# A nanobody against a phage protein

Our target is a phage protein from Enterobacteriaceae.

Target sequence: MNKNTYDTIYSLINYYEDDYLLPLNRAELEAYKENTPAALNEAFKHWDLAVCAFEHLSKRVEMLCKRENAYLTADQIWELSNWIEDIESDIRYVGDGLVELAQRLGAITEE

Starting nanobody: QVQLQESGGGLVQAGGSLRLSCAASGRRISTKNVGWYRQAPGKEREFVATILFDGSTNYADSVKGRFTISRDNAKNTVYLQMNSLKPEDTAVYYCAASSRRGIYDITAAEAYRYWGQGTQVTVSS

Modelled complex:
Amino acid sequence: MNKNTYDTIYSLINYYEDDYLLPLNRAELEAYKENTPAALNEAFKHWDLAVCAFEHLSKRVEMLCKRENAYLTADQIWELSNWIEDIESDIRYVGDGLVELAQRLGAITEE
Amino acid sequence: QVQLQESGGGLVQAGGSLRLSCAASGRRISTKNVGWYRQAPGKEREFVATILFDGSTNYADSVKGRFTISRDNAKNTVYLQMNSLKPEDTAVYYCAASSRRGIYDITAAEAYRYWGQGTQVTVSS
Repeated sequence: MNKNTYDTIYSLINYYEDDYLLPLNRAELEAYKENTPAALNEAFKHWDLAVCAFEHLSKRVEMLCKRENAYLTADQIWELSNWIEDIESDIRYVGDGLVELAQRLGAITEE
Repeated sequence: QVQLQESGGGLVQAGGSLRLSCAASGRRISTKNVGWYRQAPGKEREFVATILFDGSTNYADSVKGRFTISRDNAKNTVYLQMNSLKPEDTAVYYCAASSRRGIYDITAAEAYRYWGQGTQVTVSS
């Protein structure tokens, strides 16, 4: 029972990473390599999708940790909470990097 | 949490080879950027090599052609094959993993959230 609840939440976070973060990281890499407005716009589209889906993931994980608390250890809750916080930080870091890239493209175009 | 354990360090003569291992536990490293850094006594920590989530690799100029980074996802482990070792390669080698932070600055230590305790590599003349 405890392991099944932990494994379920663990899988939800992995699915989010696979479905939203990996495509975002690929689009981010292409934007960096190509350094074009089109590649940057594609990366921003992926970023918007990842942010939206993260809000749903974060709420779902919080709800499950509270509702199923009896089936999770304190260490497991701490680990899962830190993972969610790490993802939030990563999304913000990617967003900041895309804005910086956009500013460099704007500066090149103006010159 | 991602826990990283380096192994394979030791003493080797110049021109020799060593293979470092970085075993990860907790989360998958197949979706992360994993890097190696080194620090010699009295010096700042220096980028050595990284392998990105997509399998692409980057190397410091000082090690290109001599060192090879690789990943075995089934073992959740990253390797650093070090050939043609020189006394200036002497350092503590650290493994680091990101949680897929942005890739525009993959050589900066700030891009890596999780760090191992390090393994000593000593290259004698």

Every structure and binding outcome here is a computational prediction, and none comes from an experiment.

## Across the three binding loops

We begin with two substitutions in the binder, Arg28 to Asn and Tyr104 to Lys, numbering sequentially along each chain. This mutant ranks lower than the start. Arg28, in CDR1, originally hydrogen bonds to the target's Asn14 and forms salt bridges with its Glu17 and Asp18, while Tyr104, in CDR3, rests against target Tyr32. The mutant has no reliable modelled position on the target, and losing either the charge or the ring could be responsible.

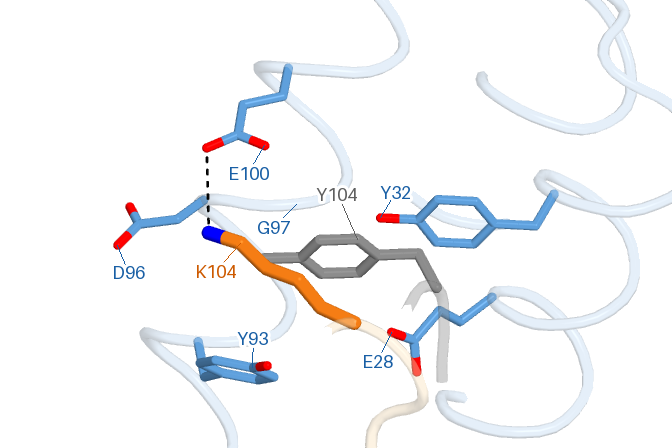
Tyr104 to Lys is shown with target Tyr32, Tyr93 and Glu100, the old side chain in gray, the new one in orange and the target's residues in blue. Here and below, any dashes link polar atoms that lie close in one sampled model; the discussion ignores those that don't recur across predictions.

Back on the starting design, take Phe53 to Trp with Ser99 to Glu. The pair comes out far behind in the prediction. Phe53, in CDR2, lies against target Asn25 and Arg26, and Ser99, in CDR3, hydrogen bonds to target Asp90. The new contacts are uncertain, but glutamate may repel Asp90, and the larger ring may fit poorly.

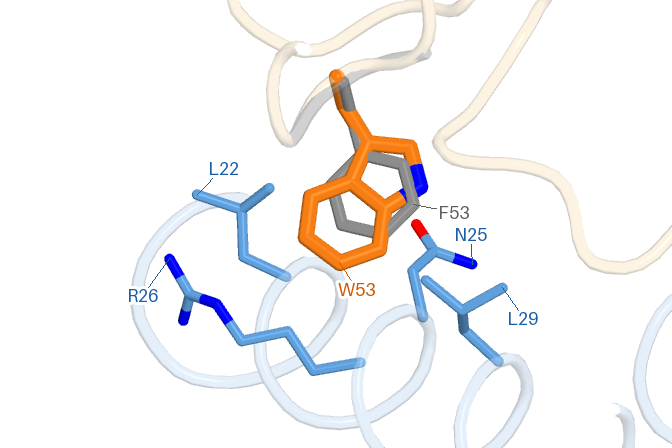
Phe53 to Trp, overlaid on the earlier design's pose, appears with target Leu22, Asn25, Arg26 and Leu29.

Now Arg28 to Tyr with Ile103 to Asn, which ranks far lower. We give up the salt bridges of Arg28 and put a polar amide where CDR3's Ile103 makes a hydrophobic contact with target Leu29. No dependable arrangement emerges, and we cannot divide the cost between the two.

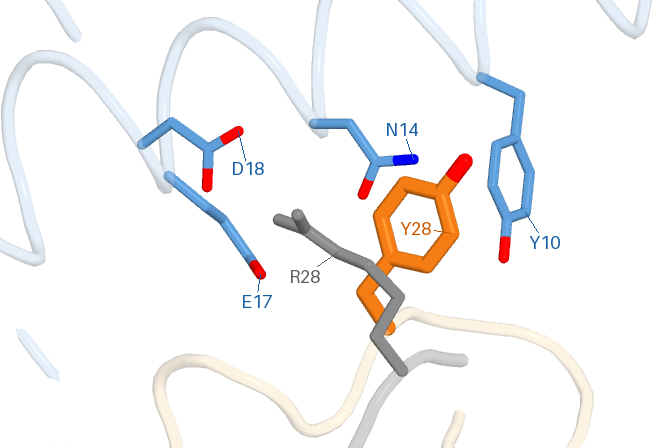
Arg28 to Tyr is drawn with target Tyr10, Asn14, Glu17 and Asp18.

Within CDR1, Arg27 to Phe together with Thr31 to Val lands far behind the start. Arg27 does two jobs, lying against target Trp83 and forming a salt bridge with target Asp86, while Thr31 touches target Leu22. Phenylalanine might imitate the packing but cannot supply the charge. That is only an inference, since the mutant's placement is unreliable and the threonine hydroxyl is gone too.

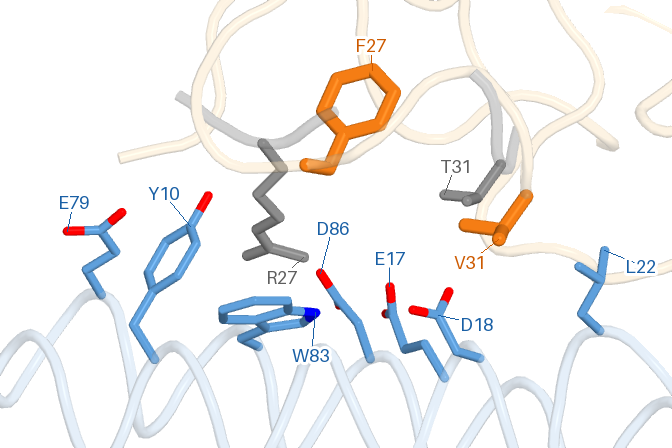
Arg27 to Phe and Thr31 to Val appear with target Leu22, Trp83 and Asp86.

Arg28 to His with Ile103 to Tyr comes out far behind in the prediction. Histidine is shorter than arginine and mostly neutral, so it is probably a poor partner for the target's Glu17 and Asp18. Tyrosine adds bulk where isoleucine meets target Leu29, though the complex is too uncertain to show a clash.

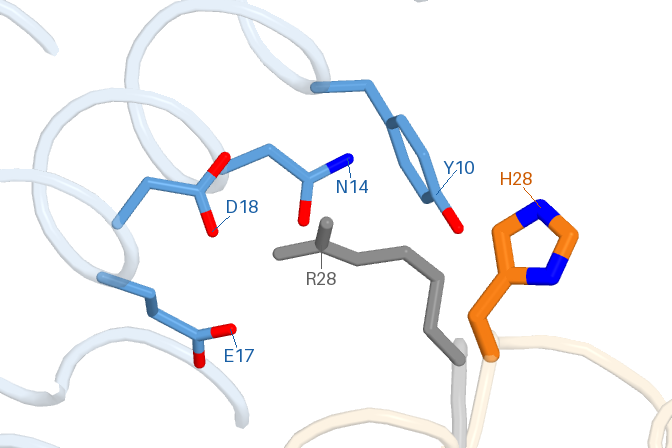
Arg28 to His, placed on the earlier design's pose, is shown with target Asn14, Glu17 and Asp18.

Next is a single substitution in CDR3, Gly102 to Ser, and it ranks about level with the start. Glycine only grazes target Glu28, Tyr93 and Val94, and serine just brushes Glu28. Elsewhere, binder Arg28 gains a hydrogen bond to the backbone of target Asn14, and binder Phe53 reaches target Leu22, with no clear benefit. A small side chain seems tolerated here, but the start remains the best design so far.

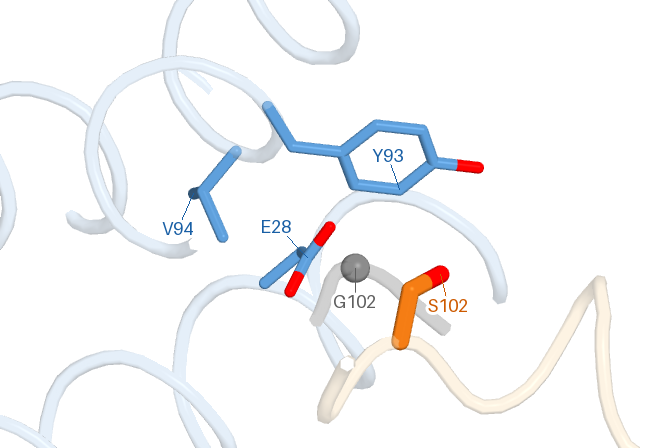
Gly102 to Ser is drawn with target Glu28, Tyr93 and Val94.

## The arginines of CDR1

What about Arg28 to Leu on its own? It ranks lower, and its position on the target is unsettled. A leucine side chain can offer neither the hydrogen bond to target Asn14 nor the salt bridges to Glu17 and Asp18. With nothing else changed, this suggests that the acidic patch prefers a long, positive partner, consistent with the mutants carrying Asn, Tyr or His here.

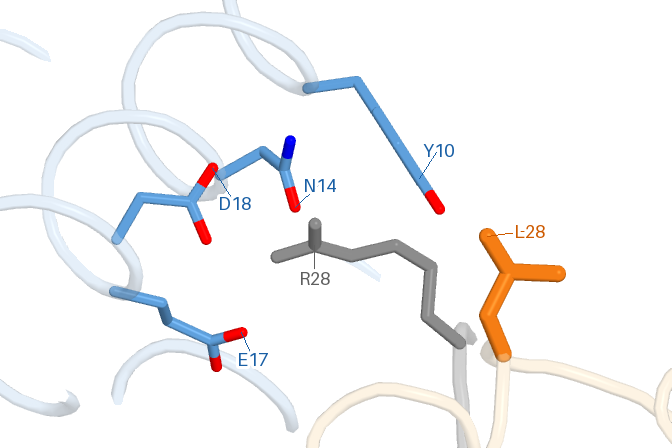
Arg28 to Leu appears with target Tyr10, Asn14, Glu17 and Asp18.

One residue earlier, Arg27 to Leu falls far behind in the prediction. Leucine could in principle lean on target Trp83 as arginine does, but it cannot pair with target Asp86, and we get no trustworthy picture of its contacts. Notice that the same replacement costs more here than at binder position 28.

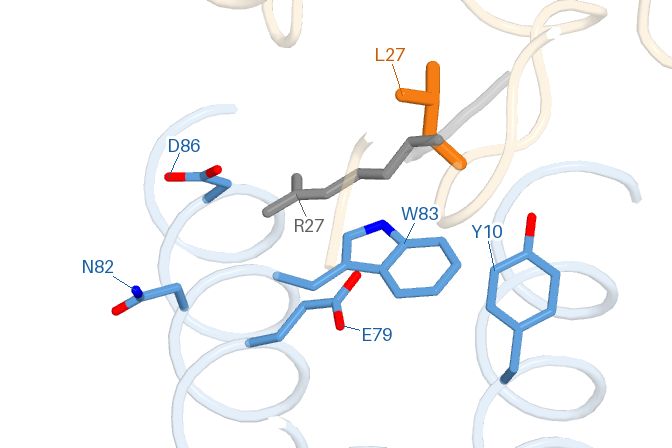
Arg27 to Leu is shown with target Asn82, Trp83 and Asp86.

Arg27 to Glu reverses the charge, and this mutant ranks far lower. Where arginine pairs with target Asp86, we would now have two carboxylates, with target Glu79 also in the neighbourhood. Repulsion is plausible, although the modelled complex is too doubtful to confirm it, and leucine has shown that a neutral replacement is already costly.

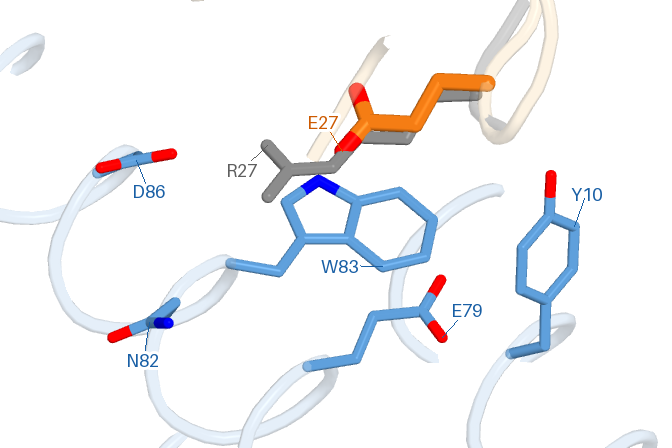
Arg27 to Glu, overlaid on the earlier design's pose, is drawn with target Glu79, Trp83 and Asp86.

Now combine Arg27 to Tyr with Gly102 to Tyr. The result sits far behind the start. One ring replaces the arginine that engages target Trp83 and Asp86, and the other enters CDR3 where glycine hardly meets the target. Neither can be located with confidence. Still, every mutant lacking Arg27 has fallen a long way, which suggests that its combination of packing and charge is hard to replace.

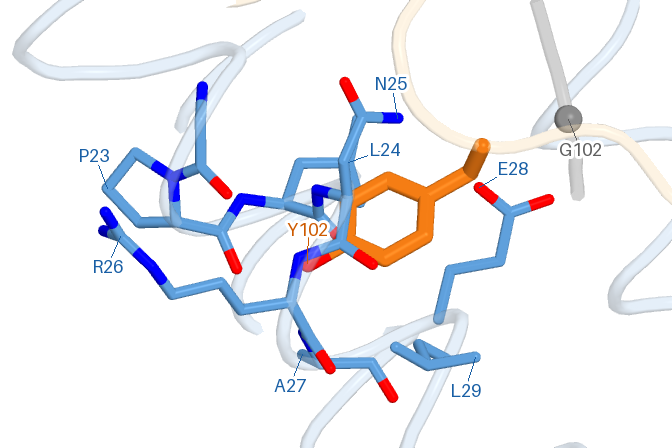
Gly102 to Tyr, set on the earlier design's pose, appears with target Asn25, Arg26, Glu28 and Leu29.

## CDR2 and CDR3 around target Asn25 and Asp90

Ser99 to Lys with Gly102 to Tyr ranks lower than the start. You might expect lysine to turn serine's hydrogen bond with target Asp90 into a salt bridge, but there is no reliable structure in which to check. The tyrosine may crowd the loop or remove flexibility that glycine provides, so we cannot judge the lysine separately.

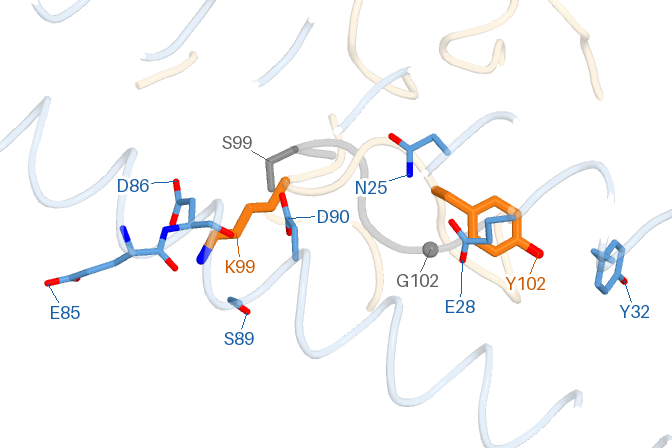
Ser99 to Lys and Gly102 to Tyr, overlaid on the earlier design's pose, are shown with target Asn25, Glu28, Asp86 and Asp90.

In CDR2, Phe53 to Asp comes out far behind in the prediction. The phenyl ring rests against target Asn25 and Arg26, and although an acid near arginine sounds attractive, no convincing arrangement results. The likely lesson is that this spot favors a broad nonpolar surface, though the earlier tryptophan mutant gives no support for going larger.

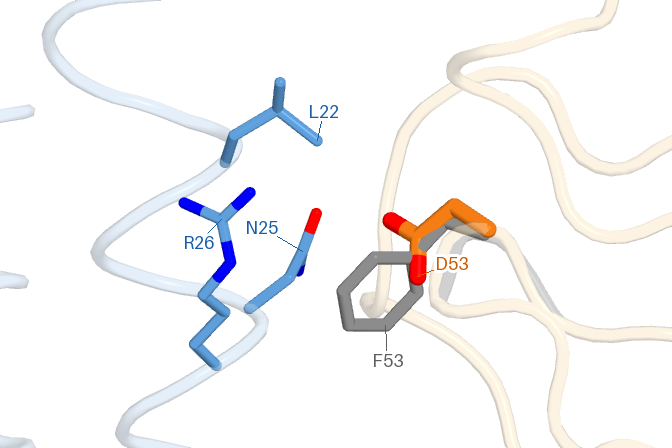
Phe53 to Asp, placed on the earlier design's pose, is drawn with target Leu22, Asn25 and Arg26.

In CDR3, Arg101 to Val comes out ahead in the prediction and becomes the best design so far. Arg101 lies against target Asp90 and Tyr93 and forms a salt bridge with Asp90, whereas valine only skims target Glu28. But look at its neighbour: binder Arg100 now takes over the salt bridge to Asp90. The loop appears to rearrange, perhaps sitting more comfortably with a different arginine serving that acid.

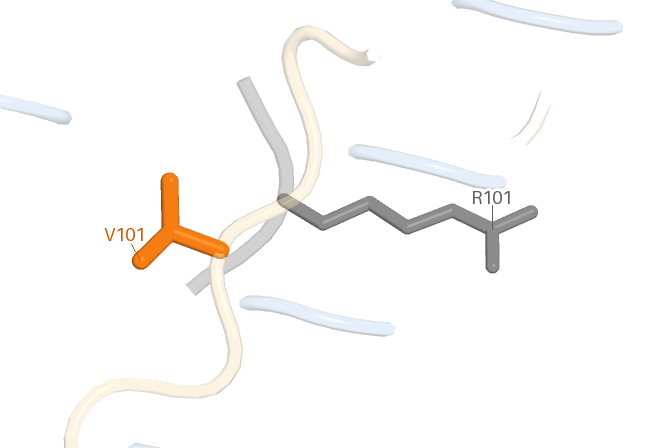
Arg101 to Val is shown with the old binder overlaid on the new pose and no target residue near enough to draw.

Keeping Val101, we add Lys32 to Tyr and Ser99 to Arg. This mutant ranks higher, and both substitutions are carried forward. By this stage Ser99 only grazes target Asn25 and Asp90. Arginine lies along target Leu21 and forms salt bridges with both Glu17 and Asp90, joining two helical stretches of the target. In CDR1, Lys32 has a faint contact with target Glu17, and the tyrosine has no consistent contact. The contacts point to Arg99, but no mutant separates the two changes.

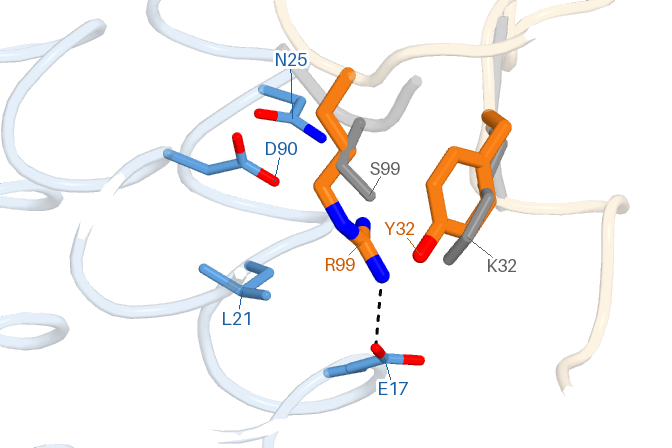
Ser99 to Arg and Lys32 to Tyr appear with target Glu17, Leu21, Asn25 and Asp90.

## The middle of CDR3 and the edge of CDR1

On that design, Val101 to Leu with Gly102 to Ser moves ahead in the prediction, giving us a new best design so far. Neither old residue holds a steady contact there. The longer leucine reaches target Glu28, Leu29 and Tyr32, while serine lightly brushes target Tyr32 and Tyr93. Binder Tyr104 also gains packing against target Glu100. Leucine's added nonpolar contact is a plausible explanation, since serine alone made little difference earlier, though that was in a different loop sequence.

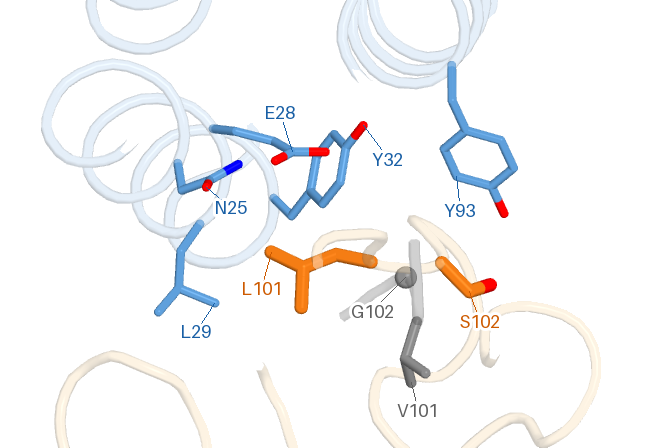
Val101 to Leu and Gly102 to Ser are drawn with target Glu28, Leu29, Tyr32 and Tyr93.

With those retained, the binder's Tyr104 to Arg ranks lower, so tyrosine stays. It packs against target Glu100 and hydrogen bonds to it, while arginine settles against target Tyr93 and makes no salt bridge. Over in CDR1, Thr31 gains contact with target Leu22, but Arg28 loses its hydrogen bonds to target Asn14. Having an acid nearby evidently does not guarantee that an arginine will pair with it.

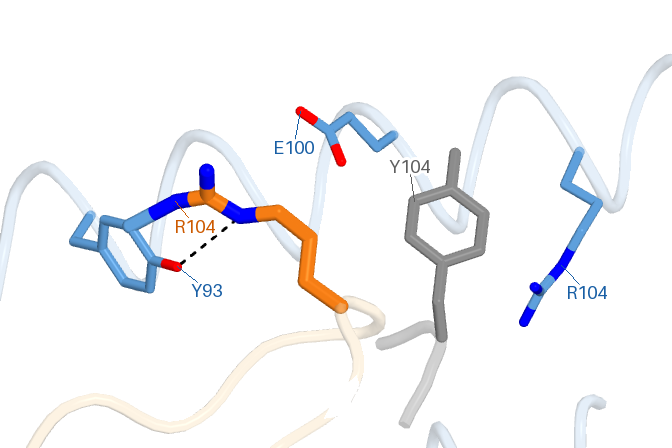
The binder's Tyr104 to Arg is shown with the target's Tyr93, Glu100 and Arg104.

The binder's Tyr32 to Trp comes out far behind the best design so far. Tyrosine scarcely meets target Glu17 and tryptophan has no lasting target contact, so the local contacts do not explain the drop. Further away, binder Gln1 leaves target Trp78 and binder Arg28 loses its hydrogen bonds to target Asn14, while binder Thr31 picks up target Leu22. The bigger ring may disturb how CDR1 is seated.

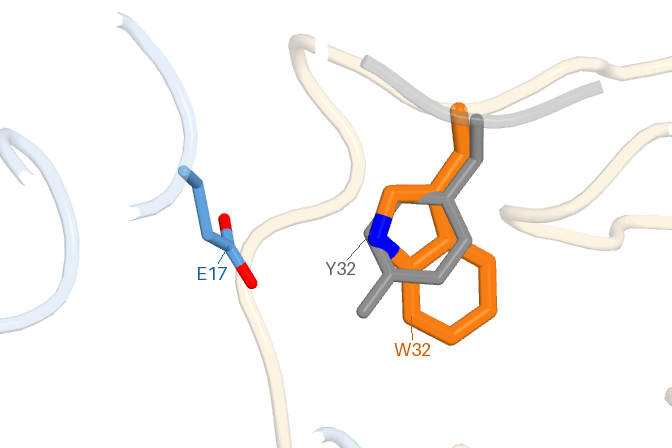
The binder's Tyr32 to Trp appears with target Glu17.

## The interface as a whole

The best design overall carries Lys32 to Tyr, Ser99 to Arg, Arg101 to Leu by way of valine, and Gly102 to Ser. It ranks far higher than the start, and its interface is predicted with confidence.

Final nanobody: QVQLQESGGGLVQAGGSLRLSCAASGRRISTYNVGWYRQAPGKEREFVATILFDGSTNYADSVKGRFTISRDNAKNTVYLQMNSLKPEDTAVYYCAASRRLSIYDITAAEAYRYWGQGTQVTVSS

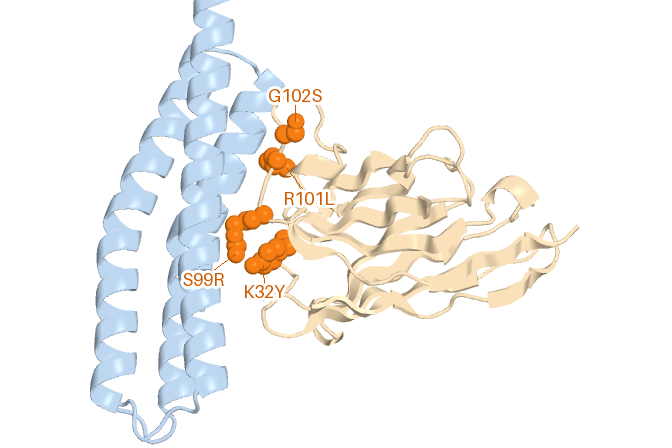
The whole final complex is shown with the target in pale blue, the binder in pale orange and the side chains that differ from the start as orange spheres.

So what does this target want? The predictions favor arginines placed along its acidic helices. Binder Arg27 pairs with target Asp86 while lying against Trp83, and binder Arg28 engages target Asn14, Glu17 and Asp18. In CDR3, Arg99 spans target Glu17 and Asp90, Arg100 pairs with Asp90, and Arg113 with both Asp86 and Asp90.

Beside those charges, the predictions favor nonpolar packing: binder Phe53 against target Leu22, Asn25, Arg26 and Leu29, binder Leu101 against target Glu28, Leu29 and Tyr32, and binder Ile103 against target Tyr32, Glu100 and Arg104. At binder position 104 they prefer tyrosine, which both packs against target Glu100 and hydrogen bonds to it, and at 102 a small residue is enough.

They argue against replacing the binder's Arg27 or Arg28, putting aspartate at 53, or enlarging its Tyr32 to tryptophan. Glutamate at 99, tyrosine at 102 and replacements for Ile103 also look unpromising, though they appear only in double mutants. And positive charge has to be in a suitable place, because at binder positions 101 and 104 the predictions favor an uncharged side chain over arginine.